# Recognition of a YCII-related protein by a helical minibinder

The target is a YCII-related domain-containing protein, and the sequence shown may be one domain of it. Its binding site combines a helical surface with a strand and an adjoining loop.

Target sequence: MFIVTVTYTAPLEDVEPLRPAHGDWLKQQIARRTLLVAGRQKALTGGVYLAPQMPVEDLGRLLATDPYVVGGVADHTVTEFTPHLVVPGLEALTVYE

Starting binder, 84 residues: GLEELIKIIKKLIKIAEKVVKETGNKEFKEKLRNIIPMFKSVIKEIKEGGNPEEIIDYYRDVADYLKDVLEEAEEEKKTGKDNN

Folding the sequences together gives this model.
């Protein structure tokens, strides 16, 4: 699985026009289950995503389509991990399909 | 509805602009200057007929951050000496 940290790299005046398209992009990834969770950082400096198990190259291709990346206003940092422990009801997160 | 939210946001922008002018703390100036364009974007989305639930969710996140910044600024005033 992956933690994706998103950090704005441009003034907010340049980020804000892209936010609606970015929000639509996130809704598409949630509907497709290519992202499992997406949220804003509380300091409003970017966001955080949780991505399911997938080839890391596929995640890289997906993240390159983010309107924030296409528009040059944010960077992604990716941390890969193995989900060894999950709460009851989330065991599907440990399955690679 | 969302027209009342525009009135509230305009007041919040005025408060943020006032604190930007009055504070000597560079960090609070920067945080508040970042908040203002976010609120202006919310007003624009309301006027353009954006999704009400998404607009309200974003407004709440920005308003919560403003509240946190103002509380930090008020706490520094009460301690009086830490950054002067």
């Amino acid at each position: 699985m992956f933690i994706v940290t998103v950090t704005y790299t441009a003034p907010l005046e340049d980020v804000e026009p892209l936010r609606p398209a970015h929000g639509d992009w996130l809704k598409q990834q949630i509907a497709r289950r290519t992202l499992l969770v997406a949220g804003r950082q509380k300091a409003l400096t970017g966001g955080v995503y949780l991505a399911p198990q997938m080839p890391v190259e596929d995640l890289g291709r997906l993240l390159a389509t983010d309107p924030y990346v296409v528009g040059g206003v944010a960077d992604h940092t990716v941390t890969e991990f193995t989900p060894h422990l999950v709460v009851p009801g989330l065991e599907a997160l440990t399955v690679y399909e | 509805g969302l027209e009342e939210l525009i009135k509230i946001i305009k007041k919040l922008i005025k408060i943020a602009e006032k604190v930007v002018k009055e504070t000597g703390n560079k960090e609070f100036k920067e945080k508040l200057r970042n908040i203002i364009p976010m609120f202006k974007s919310v007003i624009k989305e309301i006027k353009e007929g954006g999704n009400p639930e998404e607009i309200i969710d974003y407004y709440r996140d920005v308003a919560d951050y403003l509240k946190d910044v103002l509380e930090e600024a008020e706490e520094e005033k009460k301690t009086g000496k830490d950054n002067n």

On the target, L12, E13, E16, R19, P20, D24 and K27 are helical, R40 lies in the strand, and K42, A43 and L44 belong to the loop. The binder faces them with helix 2 (N34, P37, M38, S41 and E45) and helix 3 (E54, Y58, D61, V62 and Y65).

All structures and binding effects described here are computed, not measured. Every mutation is in the binder, and each round is built on and compared with the baseline, the best design up to that point.

## Round 1: N34->E and Y65->N

When N34->E and Y65->N are introduced into the starting design, predicted binding is greatly weakened. In the baseline, N34 rests against target L12, and Y65 covers target A43 and L44. The variant has no reliably placed complex. A new charge beside leucine and the loss of an aromatic ring are both plausible causes.

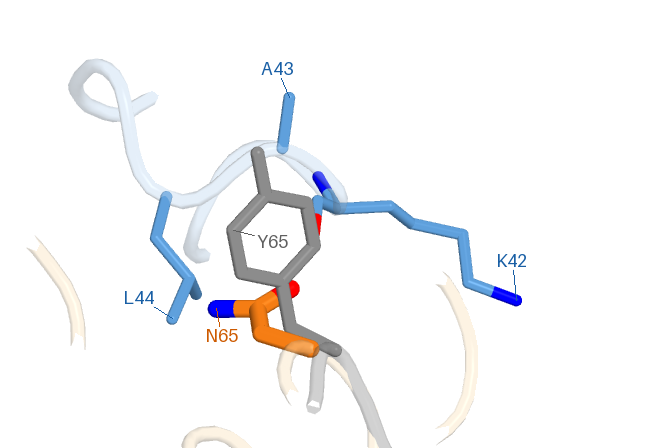
Y65->N, laid onto the earlier pose near target K42, A43 and L44, with the old side chain gray, the new one orange and target residues blue. The close-ups each come from a single predicted structure, whose polar contacts are dashed; some don't hold up in repeat predictions, and the text doesn't count them.

## Round 2: N34->V and D61->I

With N34->V and D61->I, the binder is expected to bind far less avidly, and its position becomes uncertain. Valine could in principle suit target L12, but isoleucine cannot replace the salt bridge from D61 to target R40. That loss is a likely contributor, although the two effects cannot be separated.

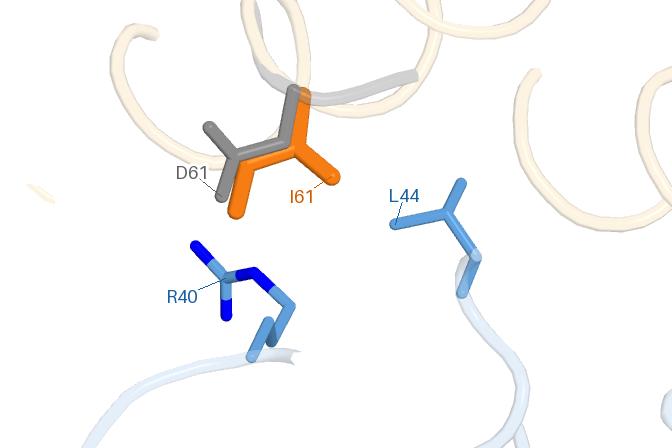
D61->I, superimposed on the earlier pose beside target R40 and L44.

## Round 3: V20->I and E54->D

When V20->I and E54->D are modeled, the complex is stabilized. Binder position 20, in helix 1, makes no consistent target contact with either side chain. At position 54, the shorter aspartate keeps the salt bridge to target K27 but no longer packs against it, and remains near the like charge of target D24. These contacts do not explain the gain. Both mutations enter the baseline.

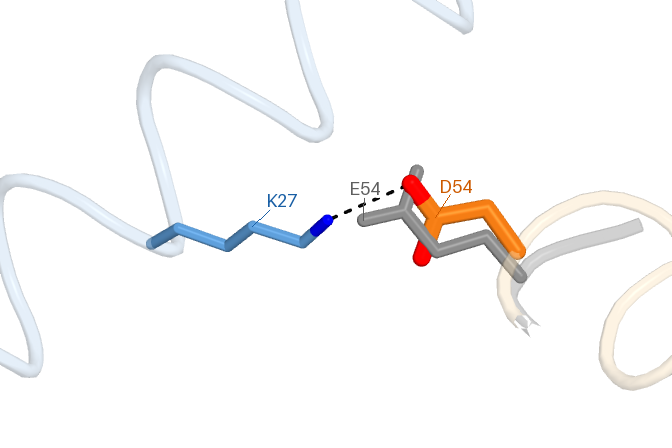
E54->D beside target K27.

## Round 4: V62->E

The V62->E variant is predicted to bind much worse. V62 normally meets target L44 in a nonpolar contact, and with glutamate no dependable arrangement emerges. The likely cost is stripping water from a carboxylate to set it against leucine.

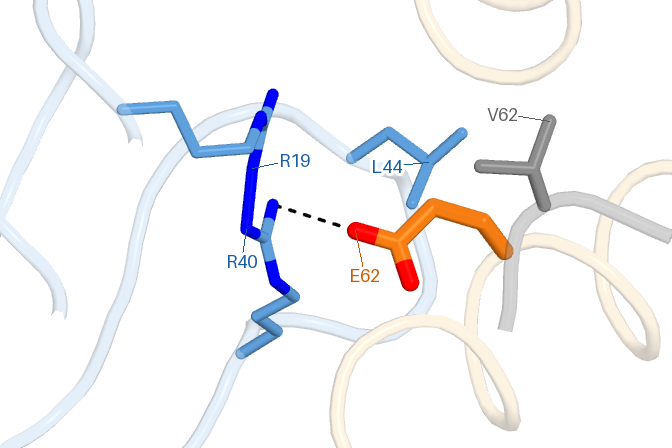
V62->E with target R19, R40 and L44.

## Round 5: D61->K and Y65->V

With D61->K and Y65->V, the modeled binder holds the target far less firmly and cannot be placed with confidence. Lysine puts a positive charge where aspartate paired with target R40, while valine offers less surface than tyrosine to target A43 and L44. Repulsion and lost packing may both contribute.

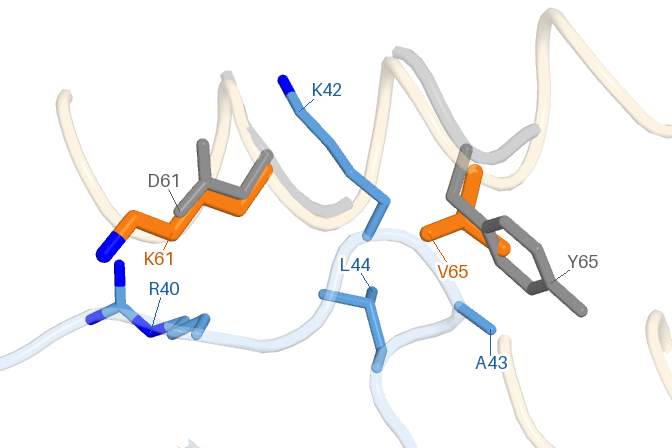
D61->K and Y65->V, overlaid on the earlier pose with target R40, K42, A43 and L44.

## Round 6: N34->I and D61->W

Consider N34->I with D61->W. The pair badly hurts predicted binding and leaves the geometry unresolved. Isoleucine changes the partner of target L12, and tryptophan substitutes a bulky neutral ring for the acid facing target R40. As in round 2, added hydrophobicity apparently cannot make up for the original polar residues.

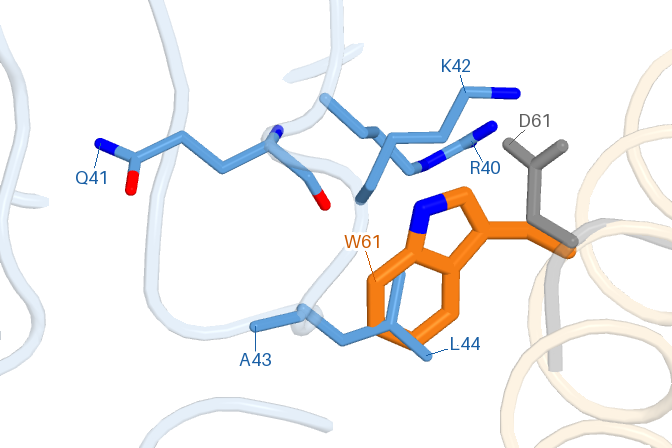
D61->W, placed on the earlier pose near target R40, Q41, K42, A43 and L44.

## Round 7: E45->W and D57->E

When E45->W and D57->E are introduced, computed binding is sharply weakened. Tryptophan preserves the contact of E45 with target P20 but loses its salt bridge to target R19, and binder S41 also loses its hydrogen bond to that arginine. In helix 3, D57 only grazes target R40, whereas E57 forms a salt bridge with it. The new pair seems insufficient to offset the losses at R19.

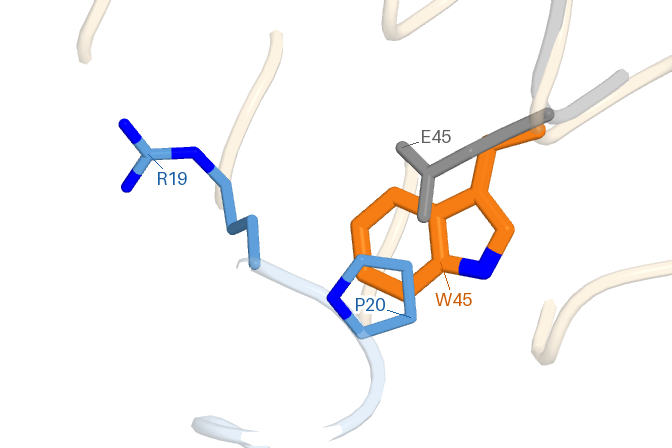
E45->W beside target R19 and P20.

## Round 8: D54->N and Y65->E

With D54->N and Y65->E, the binder is expected to bind much less avidly. N54 exchanges the salt bridge for hydrogen bonds to target D24 and K27, and lies against target G23 and K27. E65 retains contact with target L44 but loses A43.

Elsewhere, binder E53 and D57 engage target K27, while binder N34, P37 and S41 lose their packing against target L12, E13 and E16, respectively. This loosening of helix 2 may outweigh the gains, but cannot be assigned to either mutation.

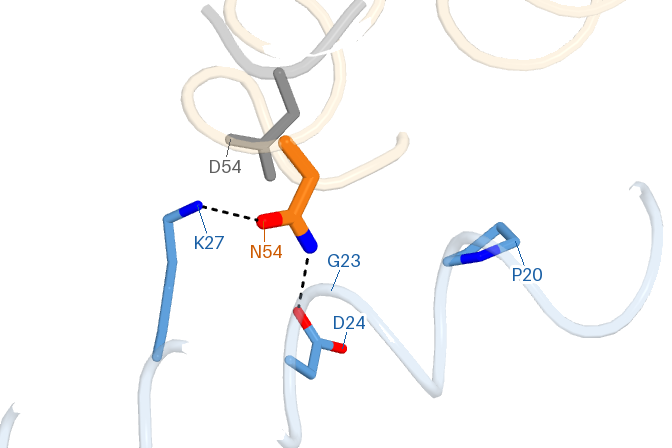
D54->N among target P20, G23, D24 and K27.

## Round 9: S41->F and D54->E

When S41->F and D54->E are modeled, the complex is strongly destabilized and has no well-defined geometry. In the baseline, the small S41 hydrogen-bonds to target E16 and R19, which phenylalanine cannot do and may instead crowd. Position 54 merely regains the glutamate that paired with target K27 at the start, so suspicion falls mainly on the ring.

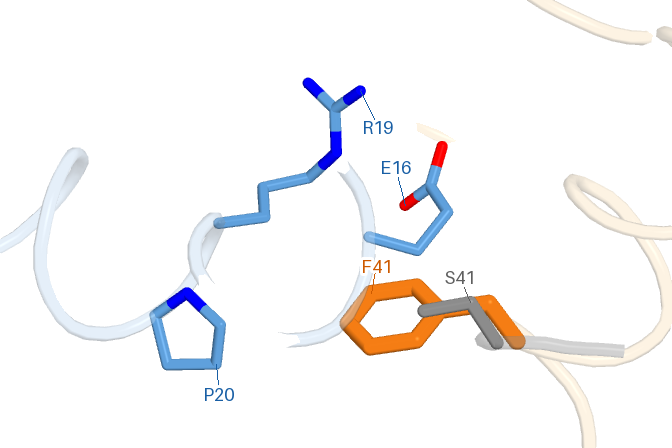
S41->F with target E16, R19 and P20.

## Round 10: G24->E and M38->Y

The variant carrying G24->E and M38->Y is predicted to bind far worse, with no trustworthy placement. Binder G24 lies in a loop without lasting target contact, whereas M38 touches both target L12 and L44. Tyrosine may fit those leucines poorly, though replacing glycine could also strain the loop.

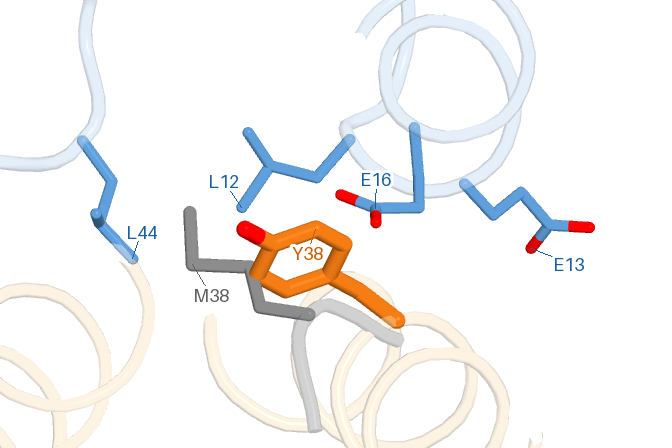
M38->Y near target L12, E13, E16 and L44.

## Round 11: M38->Y

With M38->Y alone, the modeled binder holds the target much less firmly, and its placement is again uncertain. The loop mutation is therefore not needed for the loss. Flexible methionine can adapt to target L12 and L44, where a rigid, hydroxyl-bearing ring probably cannot.

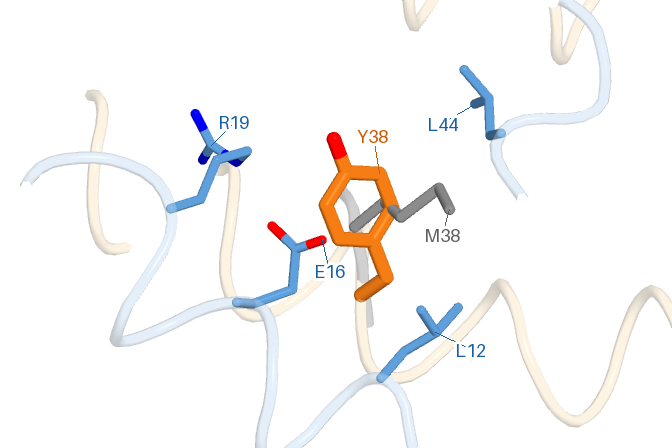
M38->Y, laid onto the earlier pose with target L12, E16, R19 and L44.

## Round 12: M38->F and D54->H

Consider M38->F with D54->H. Together they severely hurt predicted binding, and no reliable complex forms. Histidine removes the charge that pairs with target K27, which complicates interpretation. Still, phenylalanine lacks the tyrosine hydroxyl, so the result is consistent with ring bulk being the difficulty near target L12 and L44.

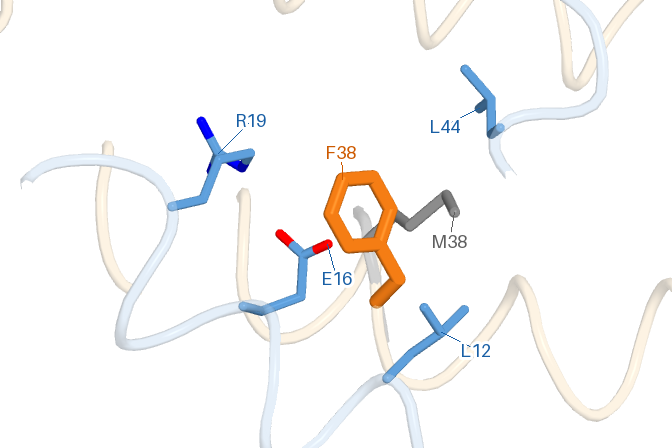
M38->F, superimposed on the earlier pose with target L12, E16, R19 and L44.

## Round 13: D61->Q

When D61->Q is introduced, predicted binding is weakened. Glutamine lies against target R40 and hydrogen-bonds to it, but the salt bridge is gone. The loss comes despite new salt bridges from binder D57 and D68 to target R40 and K42, respectively, and a contact between binder M38 and target E16. This single mutation suggests that the charge at position 61 itself matters.

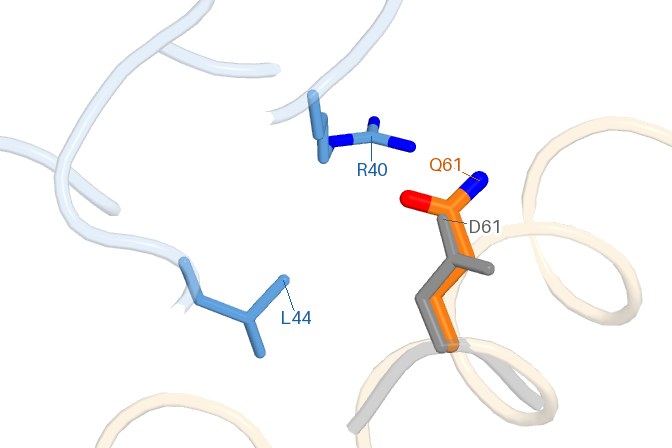
D61->Q beside target R40 and L44.

## Round 14: P37->I

With P37->I, the binder is expected to bind more avidly. Proline touches target E13, while isoleucine reaches both E13 and L12. The added nonpolar contact is a plausible source of the gain, and replacing proline may also steady helix 2 by supplying a backbone hydrogen-bond donor. The mutation joins the baseline.

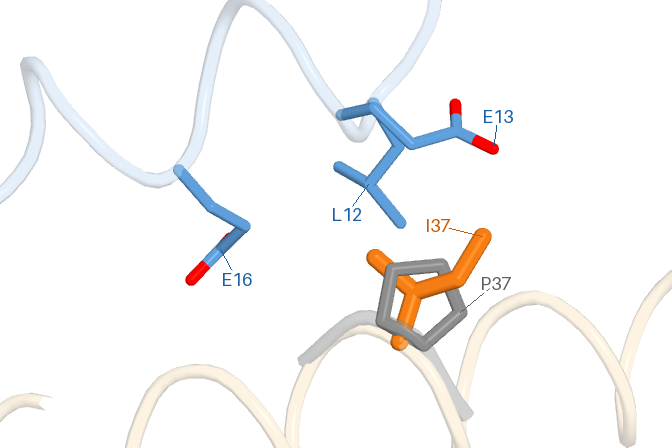
P37->I with target L12, E13 and E16.

## Round 15: E45->L

When E45->L is modeled, the complex is destabilized. Leucine gives up the salt bridge to target R19 and only brushes target P20. Binder Y58 gains a hydrogen bond to that arginine, but a neutral partner appears to be an incomplete substitute for the carboxylate.

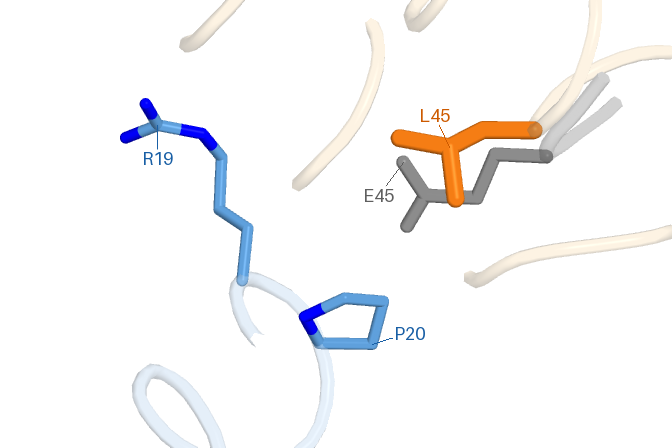
E45->L beside target R19 and P20.

## Round 16: M38->V and V62->I

The variant with M38->V and V62->I is predicted to bind better. V38 keeps the contacts with target L12 and L44 and adds target E16. I62 loses the steady contact that valine made with target L44, while binder Y65 gains packing against target K42. A compact aliphatic residue may fit position 38 well, but neither mutation is tested alone. Both pass into the baseline.

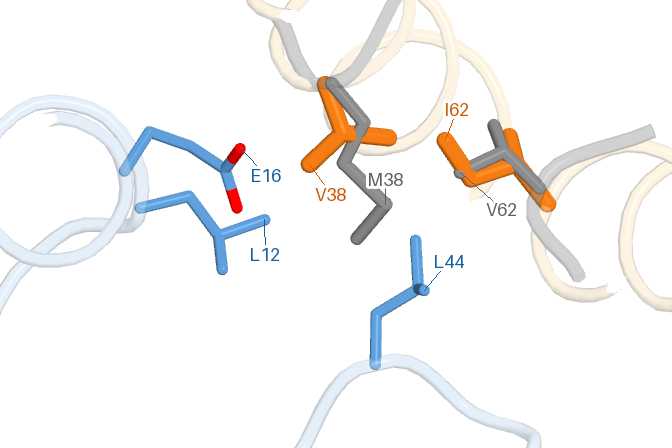
M38->V and V62->I with target L12, E16 and L44.

## Round 17: S41->A and E45->M

With S41->A and E45->M, the modeled binder holds the target far less firmly. Alanine still touches target E16 but cannot hydrogen-bond to it, and methionine replaces the salt bridge to target R19 with no persistent contact. Binder Y58 gains a hydrogen bond to R19, and binder D54 is no longer close to target D24, yet neither change appears to repay the lost polar interactions.

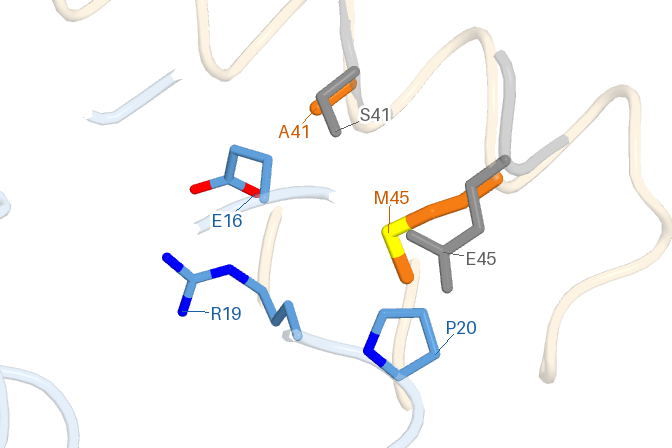
S41->A and E45->M with target E16, R19 and P20.

## The resulting design

The best design is that of round 16, which carries V20->I, P37->I, M38->V, E54->D and V62->I. It is predicted to bind far better than the start. Its interface is modeled with confidence and also includes salt bridges from binder D64 and D68 to target K42.

Final sequence: GLEELIKIIKKLIKIAEKVIKETGNKEFKEKLRNIIIVFKSVIKEIKEGGNPEDIIDYYRDIADYLKDVLEEAEEEKKTGKDNN

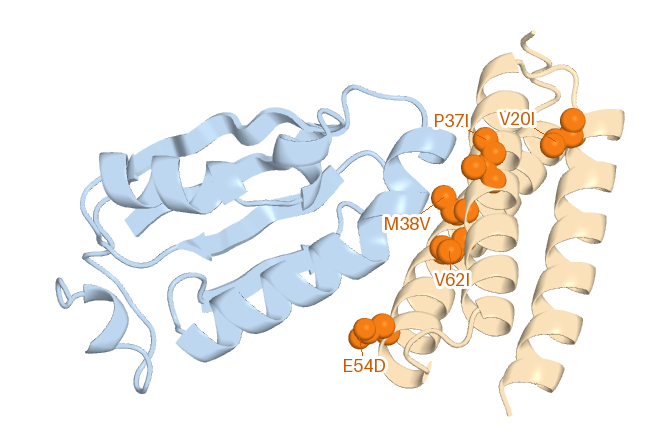
The final complex, with the target pale blue, the binder pale orange and the side chains that differ from the start as orange spheres.

## What the target asks of a binder

The predictions favor aliphatic side chains against target L12 and L44, with isoleucine at binder position 37 and valine at 38, accompanied by isoleucine at 62. Binder Y65 covers the target loop from K42 to L44, and binder N34 touches target L12. Both are best retained, although each is replaced only in paired mutations. Binder Y58, never varied, spans target E16, R19 and R40.

Around this nonpolar patch, the predictions favor acids opposite the target's basic residues: binder E45 for R19, D54 for K27 and D61 for R40. Single mutations support the charges at 45 and 61. Binder position 41 appears to suit a small hydrogen-bonding residue, with serine serving target E16.

The changes to avoid, on the computed evidence, are an aromatic ring at binder position 38, a carboxylate at 62, loss of the acid at 45 or 61, and probably bulk at 41.